Engineer: The target is the ThiamineS protein from Micrococcales: MAELHTRTAPGGTAGVDGRDRAPRTVTVRYFAAAEEVTGRSEEELVVAGGTIRDLRAALLARYGDAMGAVVRTGSFLVDGVVETDDAAPLAGRVDVLPPFAGG

The starting nanobody, numbered sequentially, is: QVQLQESGGGLVQAGGSLRLSCAASGSISGIILIGWYRQAPGKLRELVAAIYSDGSTLYADSVKGRFTISRDNAKNTVYLQMNSLKAEDTAVYYCNALQIIGGVLYNYWGQGTQVTVSS

Co-folded model of the target and the binder:
Amino acid sequence: MAELHTRTAPGGTAGVDGRDRAPRTVTVRYFAAAEEVTGRSEEELVVAGGTIRDLRAALLARYGDAMGAVVRTGSFLVDGVVETDDAAPLAGRVDVLPPFAGG
Amino acid sequence: QVQLQESGGGLVQAGGSLRLSCAASGSISGIILIGWYRQAPGKLRELVAAIYSDGSTLYADSVKGRFTISRDNAKNTVYLQMNSLKAEDTAVYYCNALQIIGGVLYNYWGQGTQVTVSS
Repeated sequence: MAELHTRTAPGGTAGVDGRDRAPRTVTVRYFAAAEEVTGRSEEELVVAGGTIRDLRAALLARYGDAMGAVVRTGSFLVDGVVETDDAAPLAGRVDVLPPFAGG
Repeated sequence: QVQLQESGGGLVQAGGSLRLSCAASGSISGIILIGWYRQAPGKLRELVAAIYSDGSTLYADSVKGRFTISRDNAKNTVYLQMNSLKAEDTAVYYCNALQIIGGVLYNYWGQGTQVTVSS
């Protein structure tokens, strides 16, 4: 018996609209390699779709291939909390950081 | 390495105040963020407040207007002033520091300090 759990998993309809992430203004702060690529410590971006995936795409579109390595290997904090899920919603502040030491 | 020493937890009546301290020592160059997280029994650890090296701050919505994070650079110490405490603020409070050295991010946690708010 095989089951697909993509969109049929219990996702409440309460609260945030998980299907259409409205564009949002995000304060993006850049550290280390991200700061070097962008030439700035922070900026405000309007990100279509409202998720980490959308931010990654926006940064790639804005800064090109140099940003590719940064967003591929780096870490994201959303309002101070590490987010690893590309579908996670953005919040008012996102930090673009280097990868964690991990071996 | 960075060592974080927390202090200031304890038992307090609802409506009261406490001040937590987090003293950072060791190889502290490159710390970009020091913050406070809390965890109540049976719940996930959550951000309470954080202060960046440039002095900018973040607060969880649940504590805005009641808690203030601040920094004494001479002592390498971050404070959390907690006013108008409520029963729901009862938790173990952890200090956390993020450090960038050589393009790599390091994460440090203190041992935690218990805050108990009685009604």

Analyst: All structures and outcomes here are computed predictions, with no measured affinity behind them.

Engineer: What happens with Y52L+G103I, in the binder's CDR2 and CDR3?

Analyst: The pair is predicted to diminish binding greatly. Binder Tyr52 lies against target Arg29, Phe31, Arg93 and Asp95 and hydrogen-bonds to that aspartate, while binder Gly103 only grazes target Pro98 and Pro99. The variant has no reliable pose. Losing the ring and hydroxyl is a plausible cause, but either substitution could be responsible.

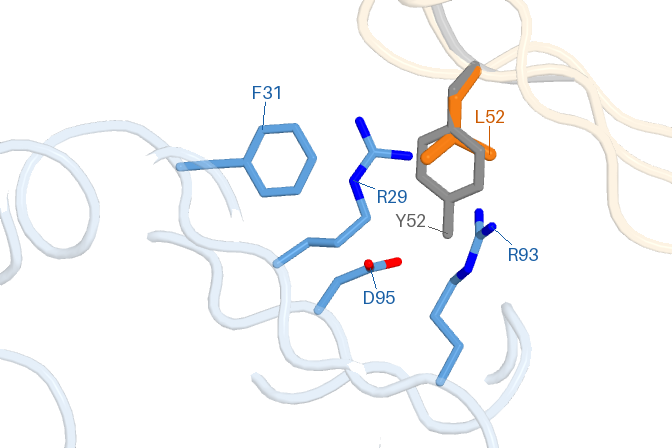
Y52L is overlaid on the earlier pose, with the old side chain gray, the new one orange, and target Arg29, Phe31, Arg93 and Asp95 blue. In every panel, a dashed line is a polar contact in that particular model; the discussion ignores those that don't recur across predictions.

Engineer: And L105Y, in CDR3?

Analyst: It comes out far behind the starting design in the prediction. Binder Leu105 nestles against target Leu97, Pro98 and Phe100, and its backbone hydrogen-bonds with that of target Pro99 and Ala101. Tyrosine yields no trustworthy placement, so its shape or hydroxyl may suit this nonpolar patch poorly.

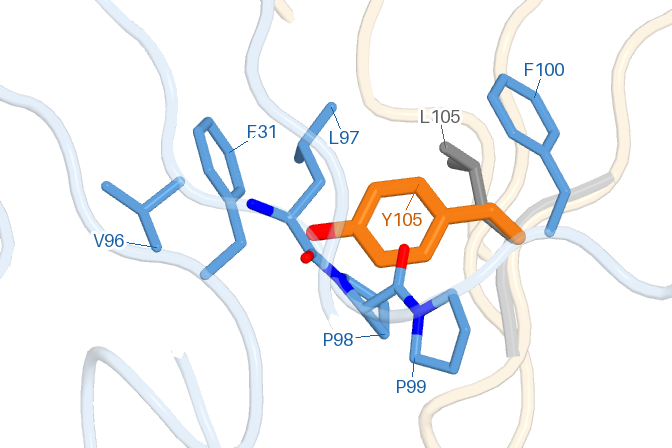
L105Y is overlaid on the earlier pose beside target Phe31, Leu97, Pro98 and Phe100.

Engineer: What about a negative charge there, L105D?

Analyst: Predicted binding is about unchanged, and the starting design remains the current lead. The pose differs, however: binder Asp105 touches and hydrogen-bonds to target Thr25. The tie therefore gives no evidence that the original patch accepts a charge.

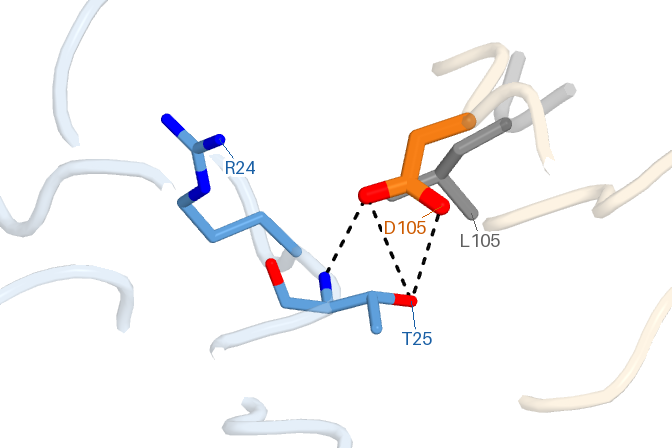
L105D appears near target Arg24 and Thr25, with the earlier binder laid onto the variant's pose.

Engineer: How does leucine's isomer fare, in L105I?

Analyst: It falls far behind in the prediction, with no dependable pose. Isoleucine is similarly hydrophobic but branches next to the backbone, which might disturb the fit along target Pro99 and Ala101 in this version of the loop.

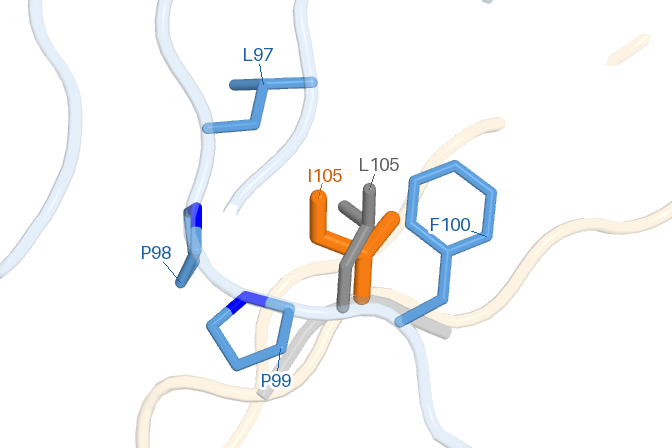
L105I is shown with target Leu97, Pro98, Pro99 and Phe100.

Engineer: What does I100V+L105R do, both in CDR3?

Analyst: It is predicted to diminish binding sharply. Binder Ile100 rests on target Phe31 and Pro98, and valine shortens it, while arginine brings a charge to leucine's nonpolar site. The variant cannot be placed with confidence, and the two effects cannot be separated.

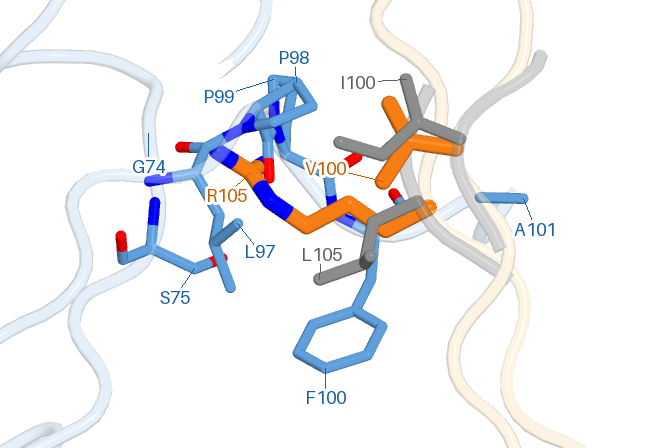
I100V+L105R is overlaid on the earlier pose near target Ser75, Leu97, Pro98 and Phe100.

Engineer: And D54Y+T57K, in CDR2?

Analyst: This variant comes out far behind in the prediction and lacks a convincing pose. Binder Asp54 forms a salt bridge with target Arg29, and binder Thr57 just brushes target Arg93. Removing an acid and adding a base near these arginines probably worsens the charge match, though neither change is isolated.

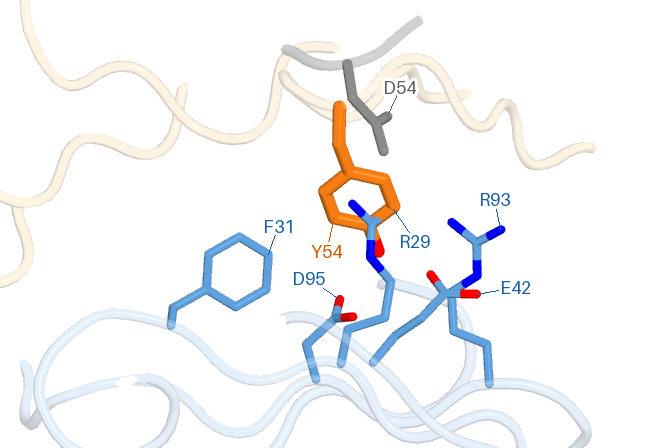
D54Y is overlaid on the earlier pose among target Arg29, Phe31, Glu42, Arg93 and Asp95.

Engineer: How about G103Y+L105I?

Analyst: The prediction is roughly level, so neither substitution is kept. Where glycine made little contact, binder Tyr103 reaches target Ala32, Ala33 and Glu36, hydrogen-bonding to the glutamate. Binder Ile105 retains leucine's contacts, and binder Leu98 gains target Phe100. Since L105I alone fares so poorly, the tyrosine appears to compensate, perhaps by anchoring the loop.

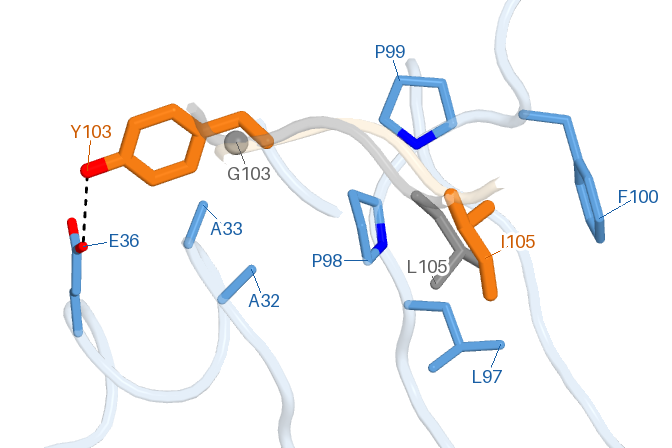
G103Y+L105I is shown with target Ala32, Ala33, Glu36 and Leu97 through Phe100.

Engineer: What comes of V104L, also in CDR3?

Analyst: It is predicted to boost binding, and this variant becomes the current lead. Both valine and leucine lie against target Ala101, so the contacts do not explain the gain. Leucine's longer reach or freer backbone might help the loop settle.

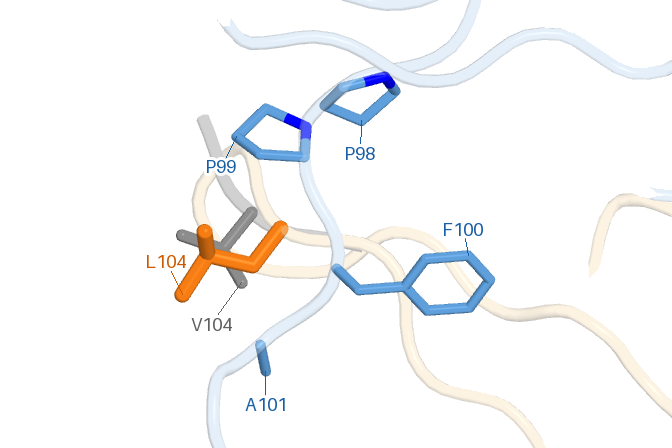
V104L is shown beside target Pro98, Pro99, Phe100 and Ala101.

Engineer: On that background, what does L98Y+I100L do in CDR3?

Analyst: It comes out behind in the prediction. Binder Tyr98 keeps leucine's contact with target Leu77 and adds target Val82 and Phe100. Binder Leu100 keeps target Phe31 and Pro98 and adds Ala32. Meanwhile, the binder's framework Leu47 loses target Gly80. The new side chains may shift the fit, so touching more residues need not help.

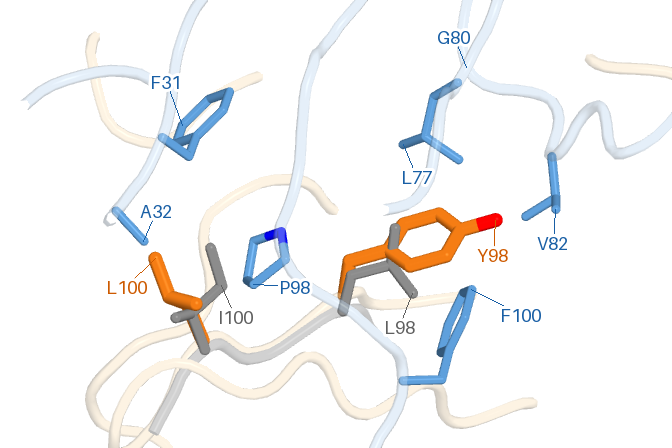
L98Y+I100L is shown with target Phe31, Ala32, Leu77, Val82, Pro98 and Phe100.

Engineer: And L105T?

Analyst: Threonine is predicted to diminish binding severely. The pose changes, leaving binder Thr105 only skimming target His5 and Thr25, without leucine's packing or backbone hydrogen bonds. A small, polar side chain branched near the backbone seems a poor match for the original site.

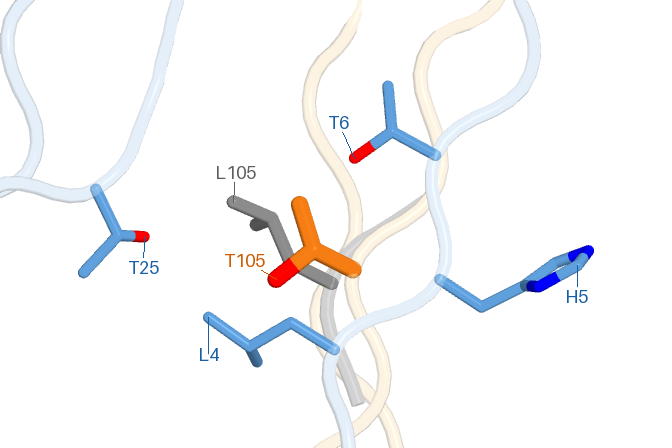
L105T appears near target Leu4, His5, Thr6 and Thr25, with the earlier binder laid onto the variant's pose.

Engineer: What about S56D, in CDR2?

Analyst: That comes out ahead in the prediction and joins V104L in the current lead. Binder Ser56 hydrogen-bonds to target Arg29 and Arg93, and aspartate turns those links into salt bridges. A carboxylate facing these positive side chains is the likely benefit. Binder Ile32 also picks up target Leu97.

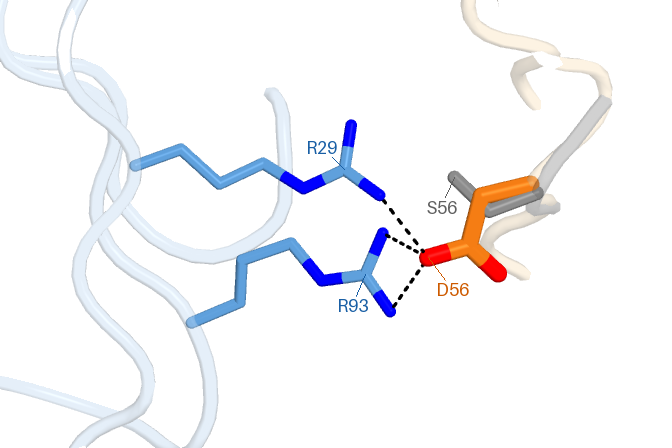
S56D is shown with target Arg29 and Arg93.

Engineer: How does Y52M+I100L fare?

Analyst: It lands far behind the current lead in the prediction, without a credible pose. Methionine can supply neither binder Tyr52's flat ring nor its hydrogen bond to target Asp95. That echoes the earlier tyrosine replacement, but reshaping binder Ile100 beside target Phe31 and Pro98 may also contribute.

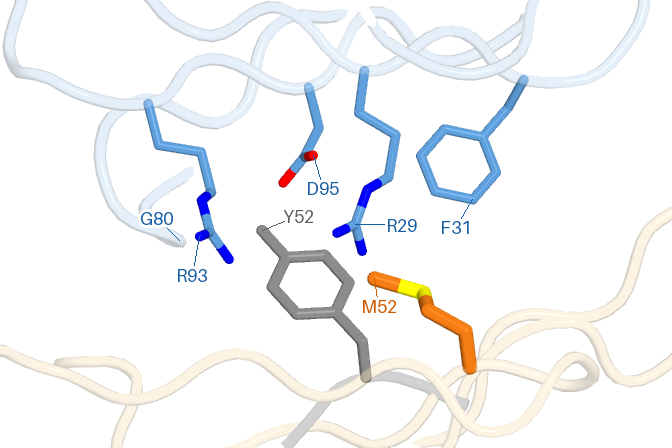
Y52M is shown among target Arg29, Phe31, Gly80, Arg93 and Asp95.

Engineer: And L104W+N107Q, in CDR3?

Analyst: Together they are predicted to boost binding, and both enter the current lead. Binder Leu104 rests only on target Ala101, whereas tryptophan spreads across target Pro99, Phe100 and Ala101. Binder residue 107 stays peripheral, grazing target Phe100 and now Val82, and binder Ile32 loses target Leu97. The broad indole ring is a plausible source of the gain, but the result belongs to the pair.

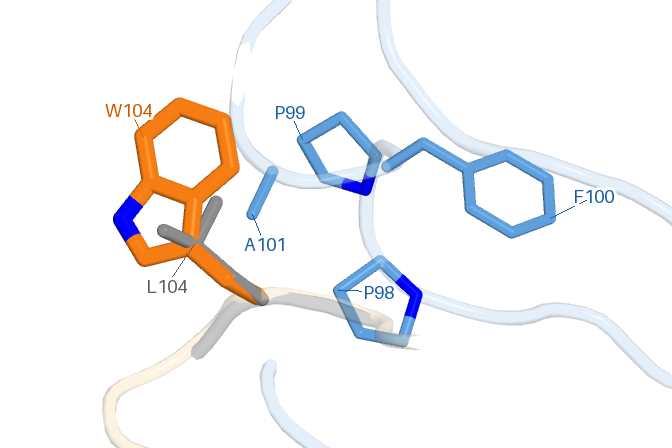
L104W is shown beside target Pro98, Pro99, Phe100 and Ala101.

Engineer: What does tryptophan do next door, in L105W?

Analyst: Predicted binding hardly moves, so leucine stays. Binder Trp105 preserves the old packing and backbone pairing, extends to target Ser75, Val82 and Pro99, and hydrogen-bonds to target Ser75 and the Pro98 backbone. Binder Tyr106 and Gln107 also engage target Gly102. The contacts do not explain why this brings no gain. A large ring evidently fits in this background, so size alone is unlikely to explain the L105Y result.

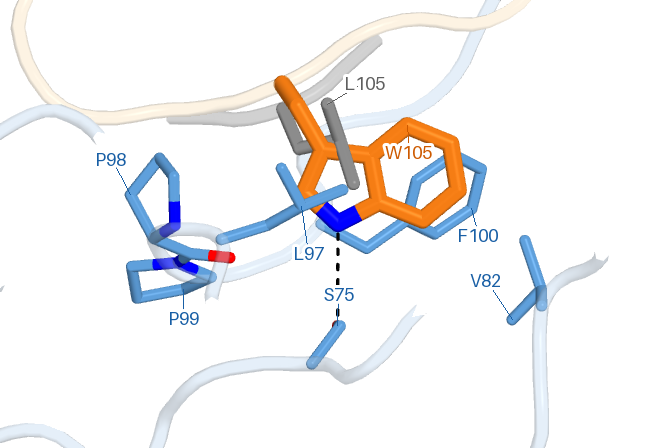
L105W is shown with target Ser75, Val82 and Leu97 through Phe100.

Engineer: How about G103S?

Analyst: It essentially ties in the prediction and is not carried forward. Like glycine, serine only brushes target Pro98 and Pro99, so its hydroxyl seems to add little. Binder Ile32 regains target Leu97 without evident benefit.

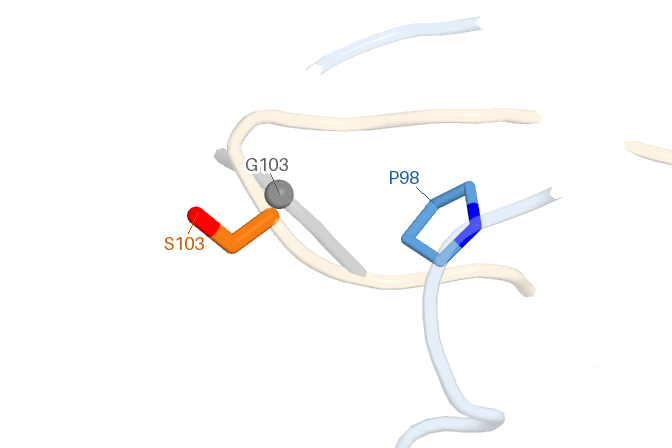
G103S is shown next to target Pro98.

Engineer: And I100L by itself?

Analyst: The substitution is predicted to diminish binding. Binder residue 100 keeps target Pro98 but trades target Phe31 for Ala32, while binder Leu98 gains target Phe100. Isoleucine's shape probably fits better here. Leucine does reach target Phe31 alongside L98Y, yet that variant also trails, so merely touching the ring may not suffice.

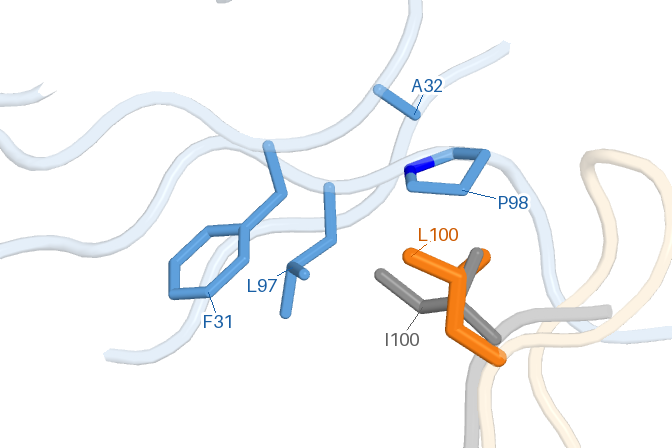
I100L is shown with target Phe31, Ala32, Leu97 and Pro98.

Engineer: What happens with L33F+D56S, in CDR1 and CDR2?

Analyst: The prediction puts it behind the current lead. Binder Phe33 presses on target Leu77 and Gly80, which leucine scarcely reached, but binder Leu47 loses target Gly80 and Val81. Serine at binder position 56 replaces the salt bridges to target Arg29 and Arg93 with a hydrogen bond to Arg29. Undoing S56D probably costs something, and the phenylalanine may also push the framework away.

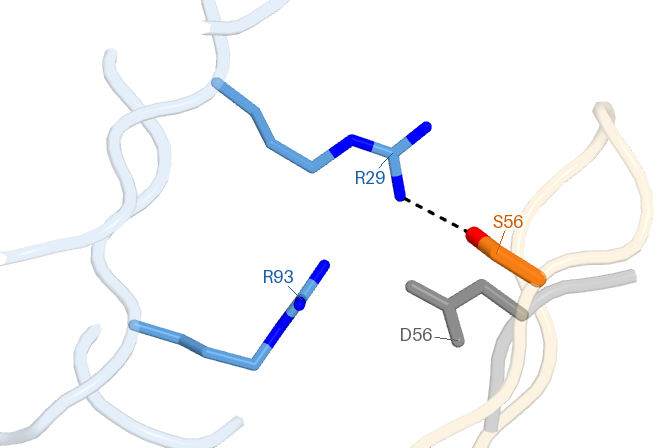
D56S is shown with target Arg29 and Arg93.

Engineer: And removing a side chain, with L105G?

Analyst: It comes out behind in the prediction. Binder Gly105 keeps the backbone hydrogen bonds to target Pro99 and Ala101 but gives up packing against target Leu97, Pro98 and Phe100, although binder Leu98 now reaches that phenylalanine. This suggests that the leucine side chain contributes beyond the backbone pairing.

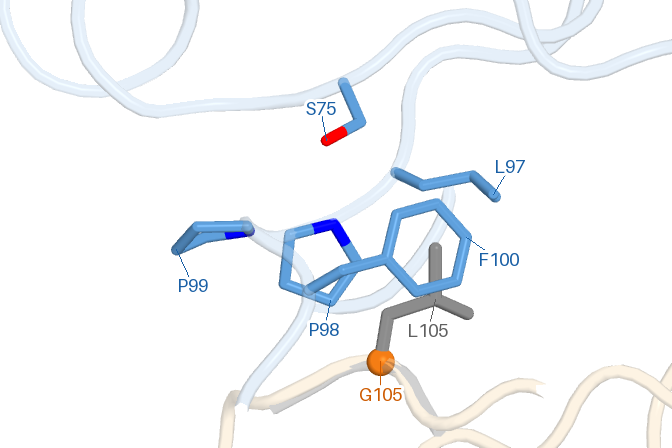
L105G is shown with target Ser75 and Leu97 through Phe100.

Engineer: Which design is best overall?

Analyst: The one carrying S56D+V104W+N107Q, with position 104 reached by way of leucine. It comes out far ahead of the start in the prediction, and its interface is modelled with confidence.

Its sequence is: QVQLQESGGGLVQAGGSLRLSCAASGSISGIILIGWYRQAPGKLRELVAAIYSDGDTLYADSVKGRFTISRDNAKNTVYLQMNSLKAEDTAVYYCNALQIIGGWLYQYWGQGTQVTVSS

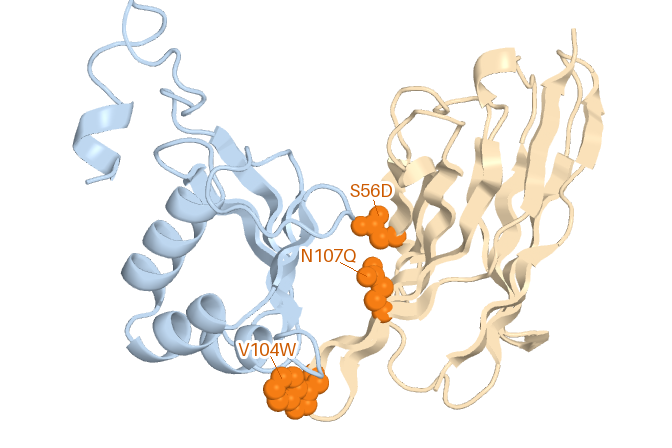
The whole complex shows the target in pale blue and the binder in pale orange, with the side chains of S56D+V104W+N107Q as orange spheres.

Engineer: What does this target want from a binder?

Analyst: The predictions favor an acidic CDR2 and a hydrophobic CDR3. Binder Asp54 and Asp56 answer target Arg29, with Asp56 also reaching target Arg93. Binder Tyr52 offers a ring to target Phe31 and a hydroxyl to target Asp95. Replacing that tyrosine or removing the acids looks unfavorable, though those losses always come with another substitution.

Along target Leu97 through Ala101, the predictions favor binder Ile100, a large nonpolar residue at 104, such as tryptophan in company with Gln107, and Leu105 with its backbone paired to the target's. Binder position 105 is selective: tryptophan is tolerated, but glycine trails, aspartate and threonine change the pose, and tyrosine or isoleucine alone fares very poorly, as does arginine paired with I100V. Leucine is also favored at binder positions 33 and 98, near target Leu77, since the paired variants with aromatic rings there fall behind and cost the binder's framework Leu47 its contact with target Gly80.